# Side-chain swaps in a minibinder against ribosomal RNA large subunit methyltransferase H

The binder covers a largely nonpolar patch of helices on ribosomal RNA large subunit methyltransferase H from Alphaproteobacteria, together with the loops and charged residues bordering it. All structures and binding effects described here come from computational prediction, not from experiment.

Target sequence, possibly one domain of the protein: MRLVVAAIGRAKNAPEAALVDDYAARIRAAGRAVGFSDFAIIESEAPKGLDGPARRTRESALLAAAIPDRARRIVLDERGKPLASADFAALLGRWRDQGAPAAAFLIGGADGHDPSLREKADLVLSFGPATWPHMLVRAMLCEQIYRAMTILSGHPYHRG

Starting binder, 63 residues: MKSFDDMTVEEFVDNFIDWAKRQASVDEIRYLAEDFAPIIEELFGEEFTDEFREEVEERIREM

Backbone model:
């Protein structure tokens, strides 16, 4: 199963890029052993000059264009369901075993997601009730994906 | 909903620990805080990050 993170906005500051790149390399290495063939991060930006609803619609279209065909869709939203790492790993393992070709994680812009994107999601995932800075969200997601890979493989990174 | 610009160190640590404890054991939370500290410093500066580290250690001792 392929893993894709589709995000609105830039992850170009040095500390975020360094941590995300480190987790991405670890995800690729650990994931191959447990049936996850690839991991990719795709960044898109809506044109400047779009506002509120129009910007959100354009951002949703950019995210949708990055989703692999027949992928399982995970939308990140504070109104979603929080999961423990064991439950998150089990979900990814179940989708892999069901023959899903990919899982795509969707990180929206500052105005959140278009409702139609959430309505089509296989999971709406929360990192808690707070609105996180975008510089943290990519790294938090990559850490959770890596932790899930270590749970599925029995790697000692996850002990809890 | 509170934006991150208005968060105190204590509020930020509350949210971080709430997230981290679903992912990791108490001992592992310290390692997660160190991994994320450079990003937190970029967002909020060195003083906030020093306070973040201290508050995380205090919360871990209480767990």
């Amino acid at each position: 199963m392929r893993l894709v993170v589709a995000a609105i906005g830039r992850a170009k500051n040095a500390p975020e890029a360094a941590l995300v790149d480190d987790y991405a390399a670890r995800i690729r290495a650990a994931g191959r052993a447990v049936g996850f063939s690839d991991f990719a991060i795709i960044e898109s930006e809506a044109p400047k000059g779009l506002d509120g609803p129009a910007r959100r619609t354009r951002e949703s279209a950019l995210l949708a264009a990055a989703i692999p065909d027949r992928a399982r869709r995970i939308v990140l939203d504070e109104r979603g369901k929080p999961l423990a790492s064991a439950d998150f790993a089990a979900l990814l393992g179940r989708w892999r075993d069901q023959g899903a070709p990919a899982a795509a994680f969707l990180i929206g812009g500052a105005d959140g997601h278009d409702p139609s994107l959430r309505e089509k999601a296989d999971l709406v995932l929360s990192f808690g009730p707070a609105t996180w800075p975008h510089m943290l969200v990519r790294a938090m997601l990559c850490e959770q994906i890596y932790r899930a890979m270590t749970i599925l493989s029995g790697h000692p990174y996850h002990r809890g | 909903m509170k934006s991150f610009d208005d968060m105190t160190v204590e509020e930020f640590v509350d949210n971080f620990i709430d997230w981290a404890k679903r992912q990791a054991s108490v001992d592992e939370i310290r390692y997660l805080a160190e991994d994320f500290a450079p990003i937190i410093e970029e967002l909020f500066g060195e003083e906030f990050t020093d306070e973040f580290r201290e508050e995380v250690e205090e919360r871990i001792r209480e767990m």

Each step is compared with the parent sequence, meaning the best design up to that point. When several swaps are made together, the outcome belongs to the whole set.

## 1. M1G, F4A, F44Y and E46R

Swapping M1G and F4A in the binder's N-terminal loop, F44Y in helix 2 and E46R in helix 3 is predicted to stabilize the complex. G1 gives up the methionine's contact with target T131, while A4 rests on target W132 as well as P133, suggesting that a small side chain lets the loop settle closer. Y44 only grazes target P133, and position 46 stays off the interface. All four swaps enter the parent sequence.

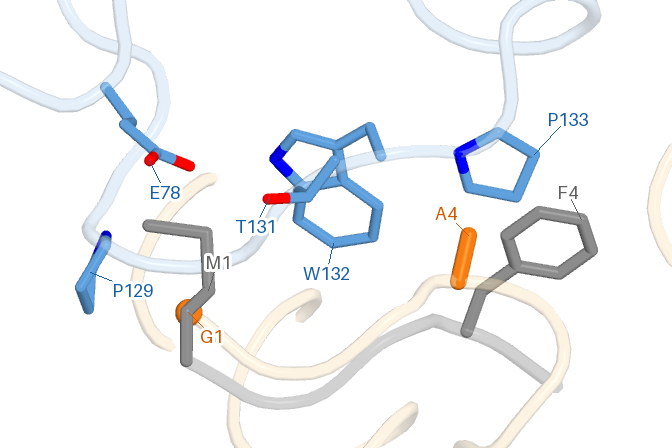
F4A and M1G near target E78, T131, W132 and P133, with old side chains in gray, new ones in orange and target residues in blue. In every panel, a dashed line is a polar contact in that particular model; some don't hold up in repeat predictions, and the text doesn't count them.

## 2. Y31F and F36W

For Y31F and F36W, both in helix 2, the predicted effect is negative. Neither residue at position 31 holds a steady contact. F36 lies against target L19, L136, A139 and M140, whereas W36 keeps L136 and M140 but trades the others for W132. The larger ring may fit this hollow less well. The parent sequence stays.

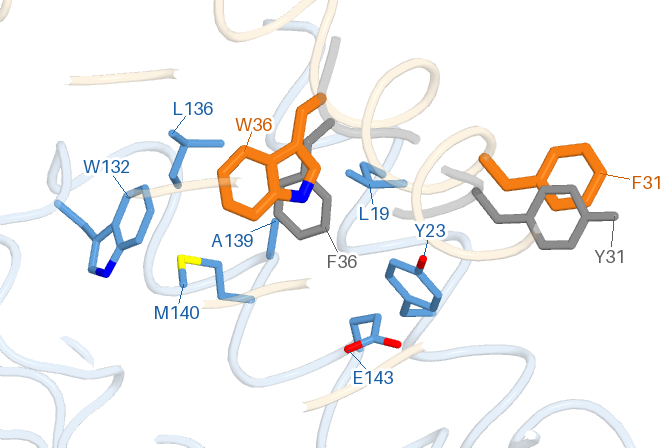
F36W and Y31F with target L19, W132, L136, A139 and M140.

## 3. V9A and S25P

Predicted binding is improved by V9A in helix 1 and S25P in the loop that follows, and both are kept. Position 9 has no steady target contact, and P25 brushes target R147 where serine brushed R159 and G160. Proline may stiffen the turn between the helices. Farther away, binder K2 and A4 gain backbone-to-backbone hydrogen bonds with target T131, and binder M7 meets target A130. The local contacts do not explain this distant change.

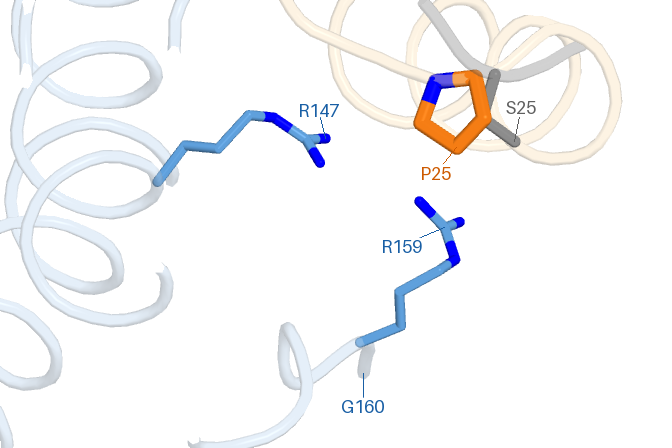
S25P beside target R147, R159 and G160.

## 4. R22K and Q23R

The helix 1 pair R22K and Q23R is predicted to be neutral. K22 leans on target A84 instead of P82 and retains the backbone hydrogen bond to S85. R23 still lies against target Q144 and adds hydrogen bonds to the backbone of L83 and S126, though its own backbone bond to S85 goes. This polar edge seems to accept alternative long hydrogen-bonding side chains. Neither swap is adopted.

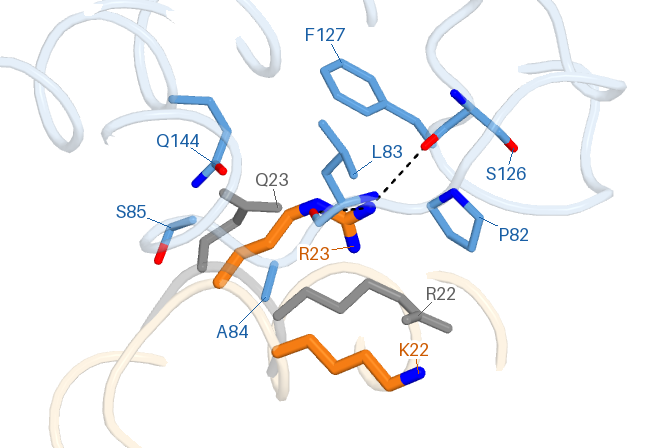
Q23R and R22K among target P82, L83, A84, S85, S126 and Q144.

## 5. F36M and Y44K

Together, F36M and Y44K in helix 2 are predicted to destabilize the complex, so both are dropped. M36 keeps the phenylalanine's contacts with target L19, A139 and M140 and adds L136, while K44 loses a faint touch on target P133. The contacts offer no clear cause, although a flexible methionine may fill the hollow less firmly than a phenyl ring.

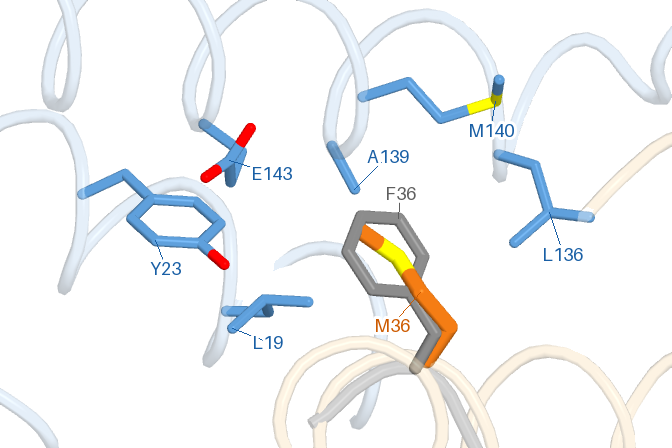
F36M facing target L19, L136, A139 and M140.

## 6. L43I and Y44M

The design with L43I and Y44M, late in helix 2, is inferior by the score and is set aside. I43 meets the same target residues as leucine (P133, M135 and L136), and M44 no longer grazes P133. Such similar contacts leave the result unexplained. Possible causes are isoleucine's weaker preference for helices and the removal of Y44, which step 5 shares.

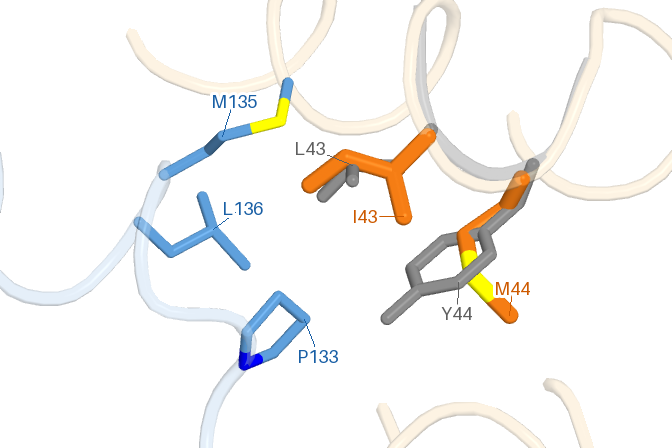
L43I and Y44M near target P133, M135 and L136.

## 7. A4I, E28D, Y31W and L32Q

Combining A4I in the N-terminal loop with E28D, Y31W and L32Q in helix 2 is predicted to be strongly deleterious. I4 adds contacts with target A130 and P133, but binder M7 and N15 both leave A130, perhaps through crowding. D28 preserves the salt bridge to target R147. W31 loses the tyrosine's hold on target R159, and Q32 replaces nonpolar contact with target E143 by a hydrogen bond. None is retained.

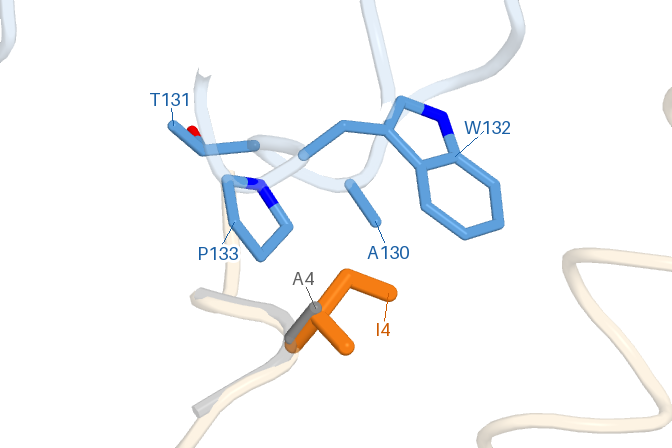
A4I against target A130, T131, W132 and P133.

## 8. E28D and I39R

With E28D and I39R in helix 2, predicted binding is sharply reduced. D28 forms salt bridges to both target R147 and R159, where glutamate bridges only R147. I39 nestles among target P15, E16, L19, M135 and L136, but R39 reaches only E16. Placing a charge in this mostly hydrophobic site is the likelier cause. The parent sequence is unchanged.

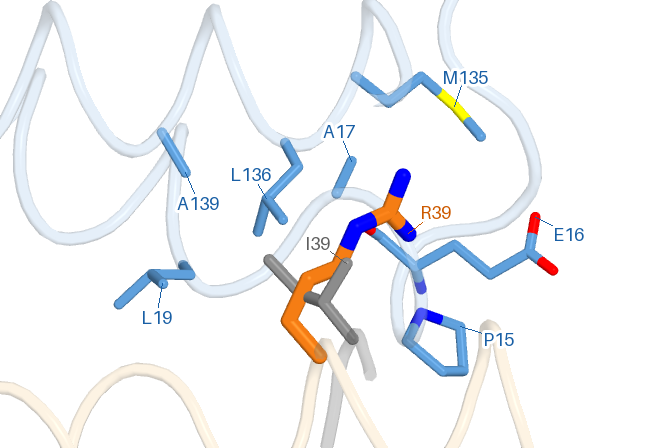
I39R with target P15, E16, L19, M135 and L136.

## 9. F12W and N15W

Two tryptophans in helix 1, F12W and N15W, have a large negative predicted effect and are discarded. W12 keeps the contacts with target W132 and L136, and W15 adds target P129 to A130 and W132. Binder M7, however, leaves A130. The contacts alone say little, but two bulky rings may crowd the space beside this target loop.

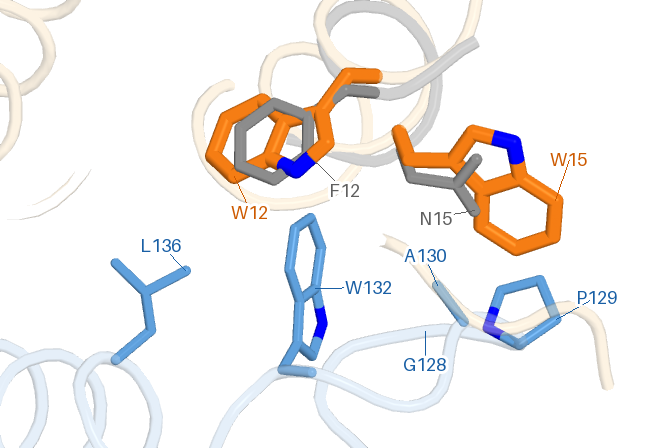
N15W and F12W around target P129, A130, W132 and L136.

## 10. F12V and E28F

F12V in helix 1 and E28F in helix 2 are predicted to destabilize the complex greatly. V12 loses the ring's contacts with target W132 and L136, probably because it is too short. F28 lies against target R147 and Y157 but cannot form the salt bridge. The backbone bonds from binder K2 and A4 to target T131 also vanish. Neither swap goes forward.

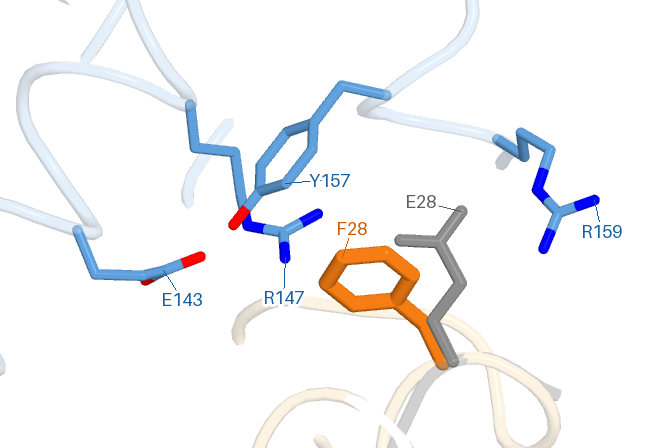
E28F next to target R147, Y157 and R159.

## 11. G1M, Y31R, A37L and I39V

The N-terminal reversion G1M, with Y31R, A37L and I39V in helix 2, is far inferior by the score. M1 lacks the glycine's backbone hydrogen bond to target E78. R31 only skims target R159, possibly because like charges repel, and position 37 remains off the interface. V39, one carbon shorter than isoleucine, loses target M135. The parent sequence stands.

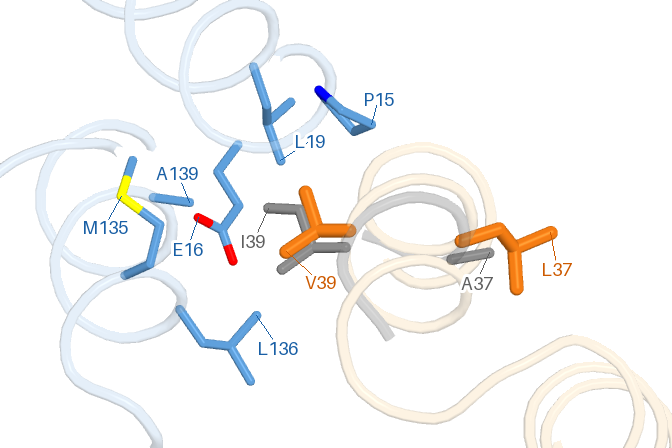
I39V and A37L with target P15, E16, L19, M135 and L136.

## 12. D5N and L32M

D5N in the N-terminal loop and L32M in helix 2 are predicted to be highly deleterious, and neither is kept. N5 loses a marginal contact with target P133. L32 sits against target E143, whereas M32 only grazes E143 and R147, so leucine's branched shape may fit better there. These small contact changes do not fully account for the size of the effect.

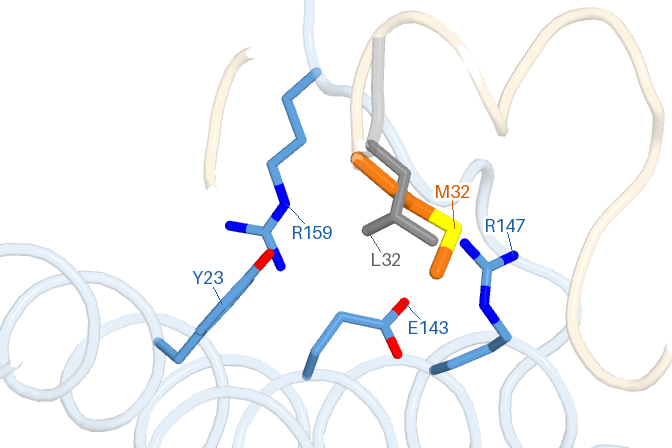
L32M near target E143 and R147.

## 13. K2F, N15D, R22D and I39L

Predicted binding is greatly reduced by K2F in the N-terminal loop, N15D and R22D in helix 1, and I39L in helix 2. F2 rests on target T131 and P133, but the backbone bonds to T131 from binder positions 2 and 4 disappear. D15 keeps the asparagine's contacts, while the short D22 loses target P82 and the backbone bond to S85. L39, like valine and arginine before it, misses target M135. The set is dropped.

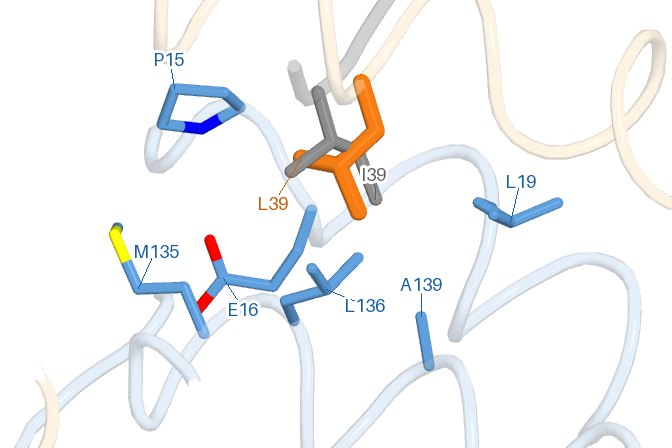
I39L among target P15, E16, L19, M135 and L136.

## 14. W19Y and Q23F

For W19Y and Q23F in helix 1, the predicted effect is strongly negative. Y19 still meets target F127 and M140, loses E143, and hydrogen-bonds to Q144 and the M140 backbone. F23 keeps its backbone bonds and adds contacts with target L83 and F127. The contacts give no obvious reason, though tyrosine covers less surface than tryptophan and phenylalanine brings a nonpolar ring to a polar edge. The parent sequence remains.

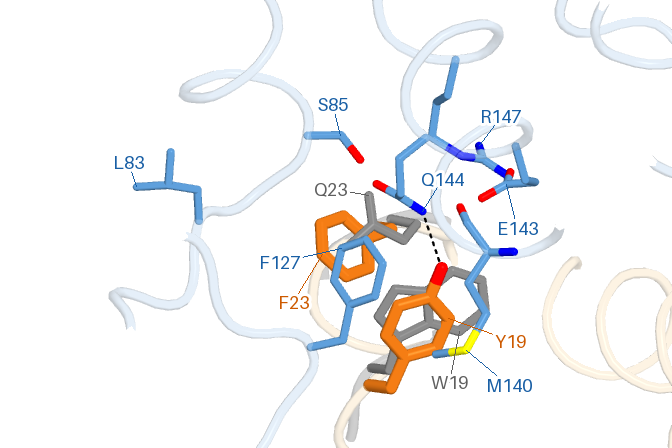
Q23F and W19Y with target L83, F127, M140, E143 and Q144.

## 15. K2Y, D18H, W19M and L32Y

K2Y in the N-terminal loop, D18H and W19M in helix 1, and L32Y in helix 2 are predicted to destabilize the complex substantially. Y2 keeps the backbone bond to target T131, Y32 stays on target E143, and H18 loses a slight touch on target G128. M19 holds target F127 and M140 but not E143. As in step 14, losing the broad indole ring is a plausible but untested cause. None carries forward.

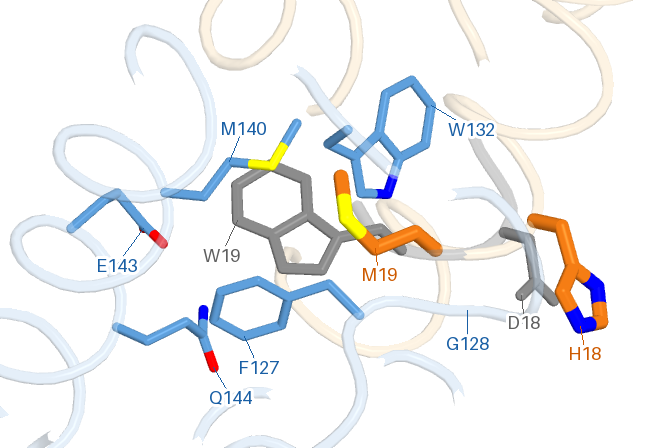
W19M and D18H near target F127, G128, M140 and E143.

## 16. F16W and E42A

F16W in helix 1 with E42A in helix 2 is predicted to be beneficial, and both join the parent sequence. W16 only brushes target W132, as phenylalanine does. A42 lies against target P15 and E16 instead of N13, so removing a long acidic side chain near E16 may ease repulsion. Nearby, binder I39 releases target P15, E16 and L19, while binder F36 gains target L136 and E143. Binder G1 adds a backbone hydrogen bond to target T131.

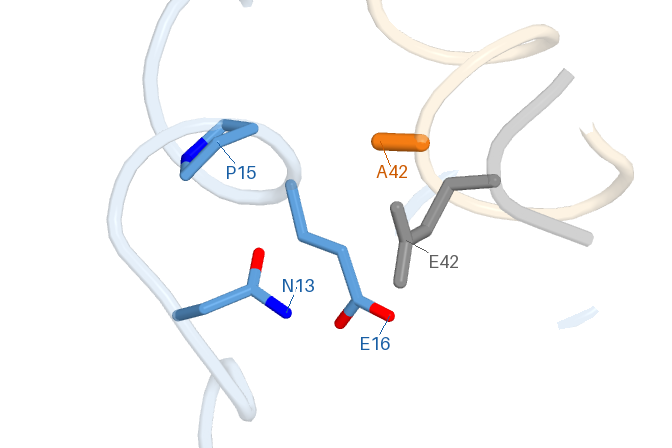
E42A beside target N13, P15 and E16.

## 17. S3K, N15Y, E28D and A42D

S3K in the N-terminal loop, N15Y in helix 1, and E28D and A42D in helix 2 together reduce predicted binding. K3 makes firmer contact with target T131, Y15 adds target P129, and D28 again bridges target R147 and R159. D42 keeps target P15 but loses E16, consistent with an acid being unwelcome there. Despite the added contacts, the parent sequence is retained.

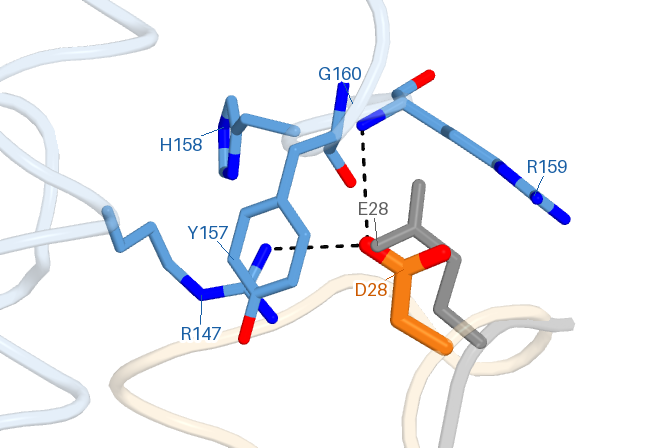
E28D with target R147 and R159.

## 18. A4L and F36L

A4L in the N-terminal loop and F36L in helix 2 are predicted to be strongly deleterious and are not adopted. L4 has no steady target contact, and binder G1 and K2 also lose their backbone bonds to the target. F36 spans target L19, Y23, L136, A139, M140 and E143, whereas L36 only skims L19, L136 and A139. Leucine appears too bulky for the first site and too small for the second.

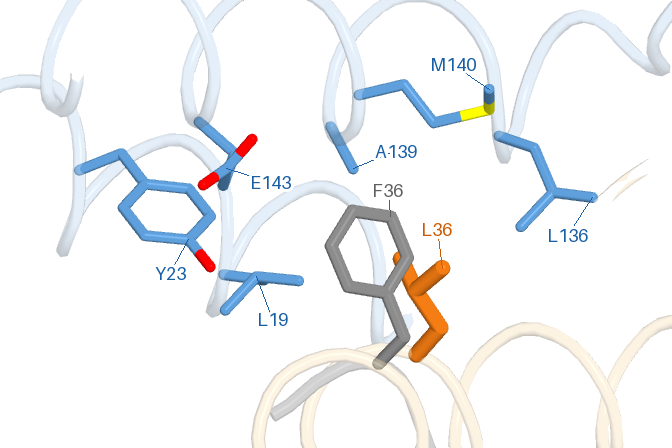
F36L facing target L19, Y23, L136, A139, M140 and E143.

## The final design

The best design comes from step 16 and carries M1G, F4A, V9A, F16W, S25P, E42A, F44Y and E46R. Its predicted binding is much improved over the start, and its interface is modelled with confidence.

Final binder sequence: GKSADDMTAEEFVDNWIDWAKRQAPVDEIRYLAEDFAPIIEALYGREFTDEFREEVEERIREM

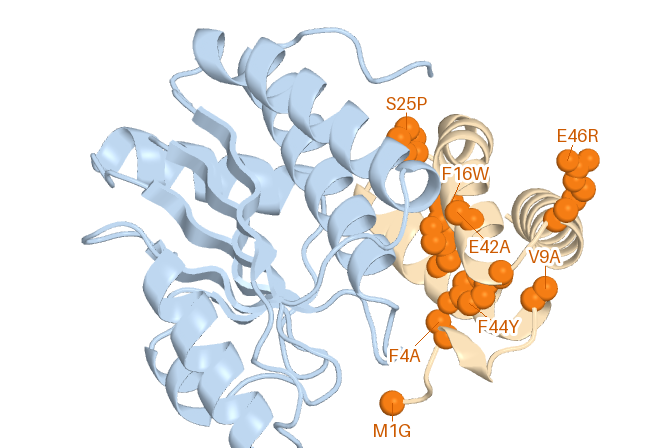
The final complex, with the target in pale blue, the binder in pale orange and side chains that differ from the start as orange spheres.

## What the predictions favor

No swap is tested alone, so these preferences are inferences. The predictions favor a hydrophobic center with closely matched shapes: binder F12 on target W132 and L136, W19 on F127 and M140, F36 between L19 and M140, and I39 on M135 and L136. Every design that replaces one of these scores lower, even with a similar side chain.

At the N-terminus, they favor small G1 and A4, with the binder's backbone hydrogen-bonded to target T131 and E78. Around the rim, they favor binder E28 paired with target R147, L32 on E143, Y31 on R159, long polar residues at 22 and 23 near target S85 and Q144, and a small, uncharged residue at 42.

The changes to avoid are bulky residues at binder positions 4 and 15, a charge at 39, an acid at 42 beside target E16, and the loss of the acid at 28. Extra contacts are a poor guide, since several designs gain them while predicted binding falls.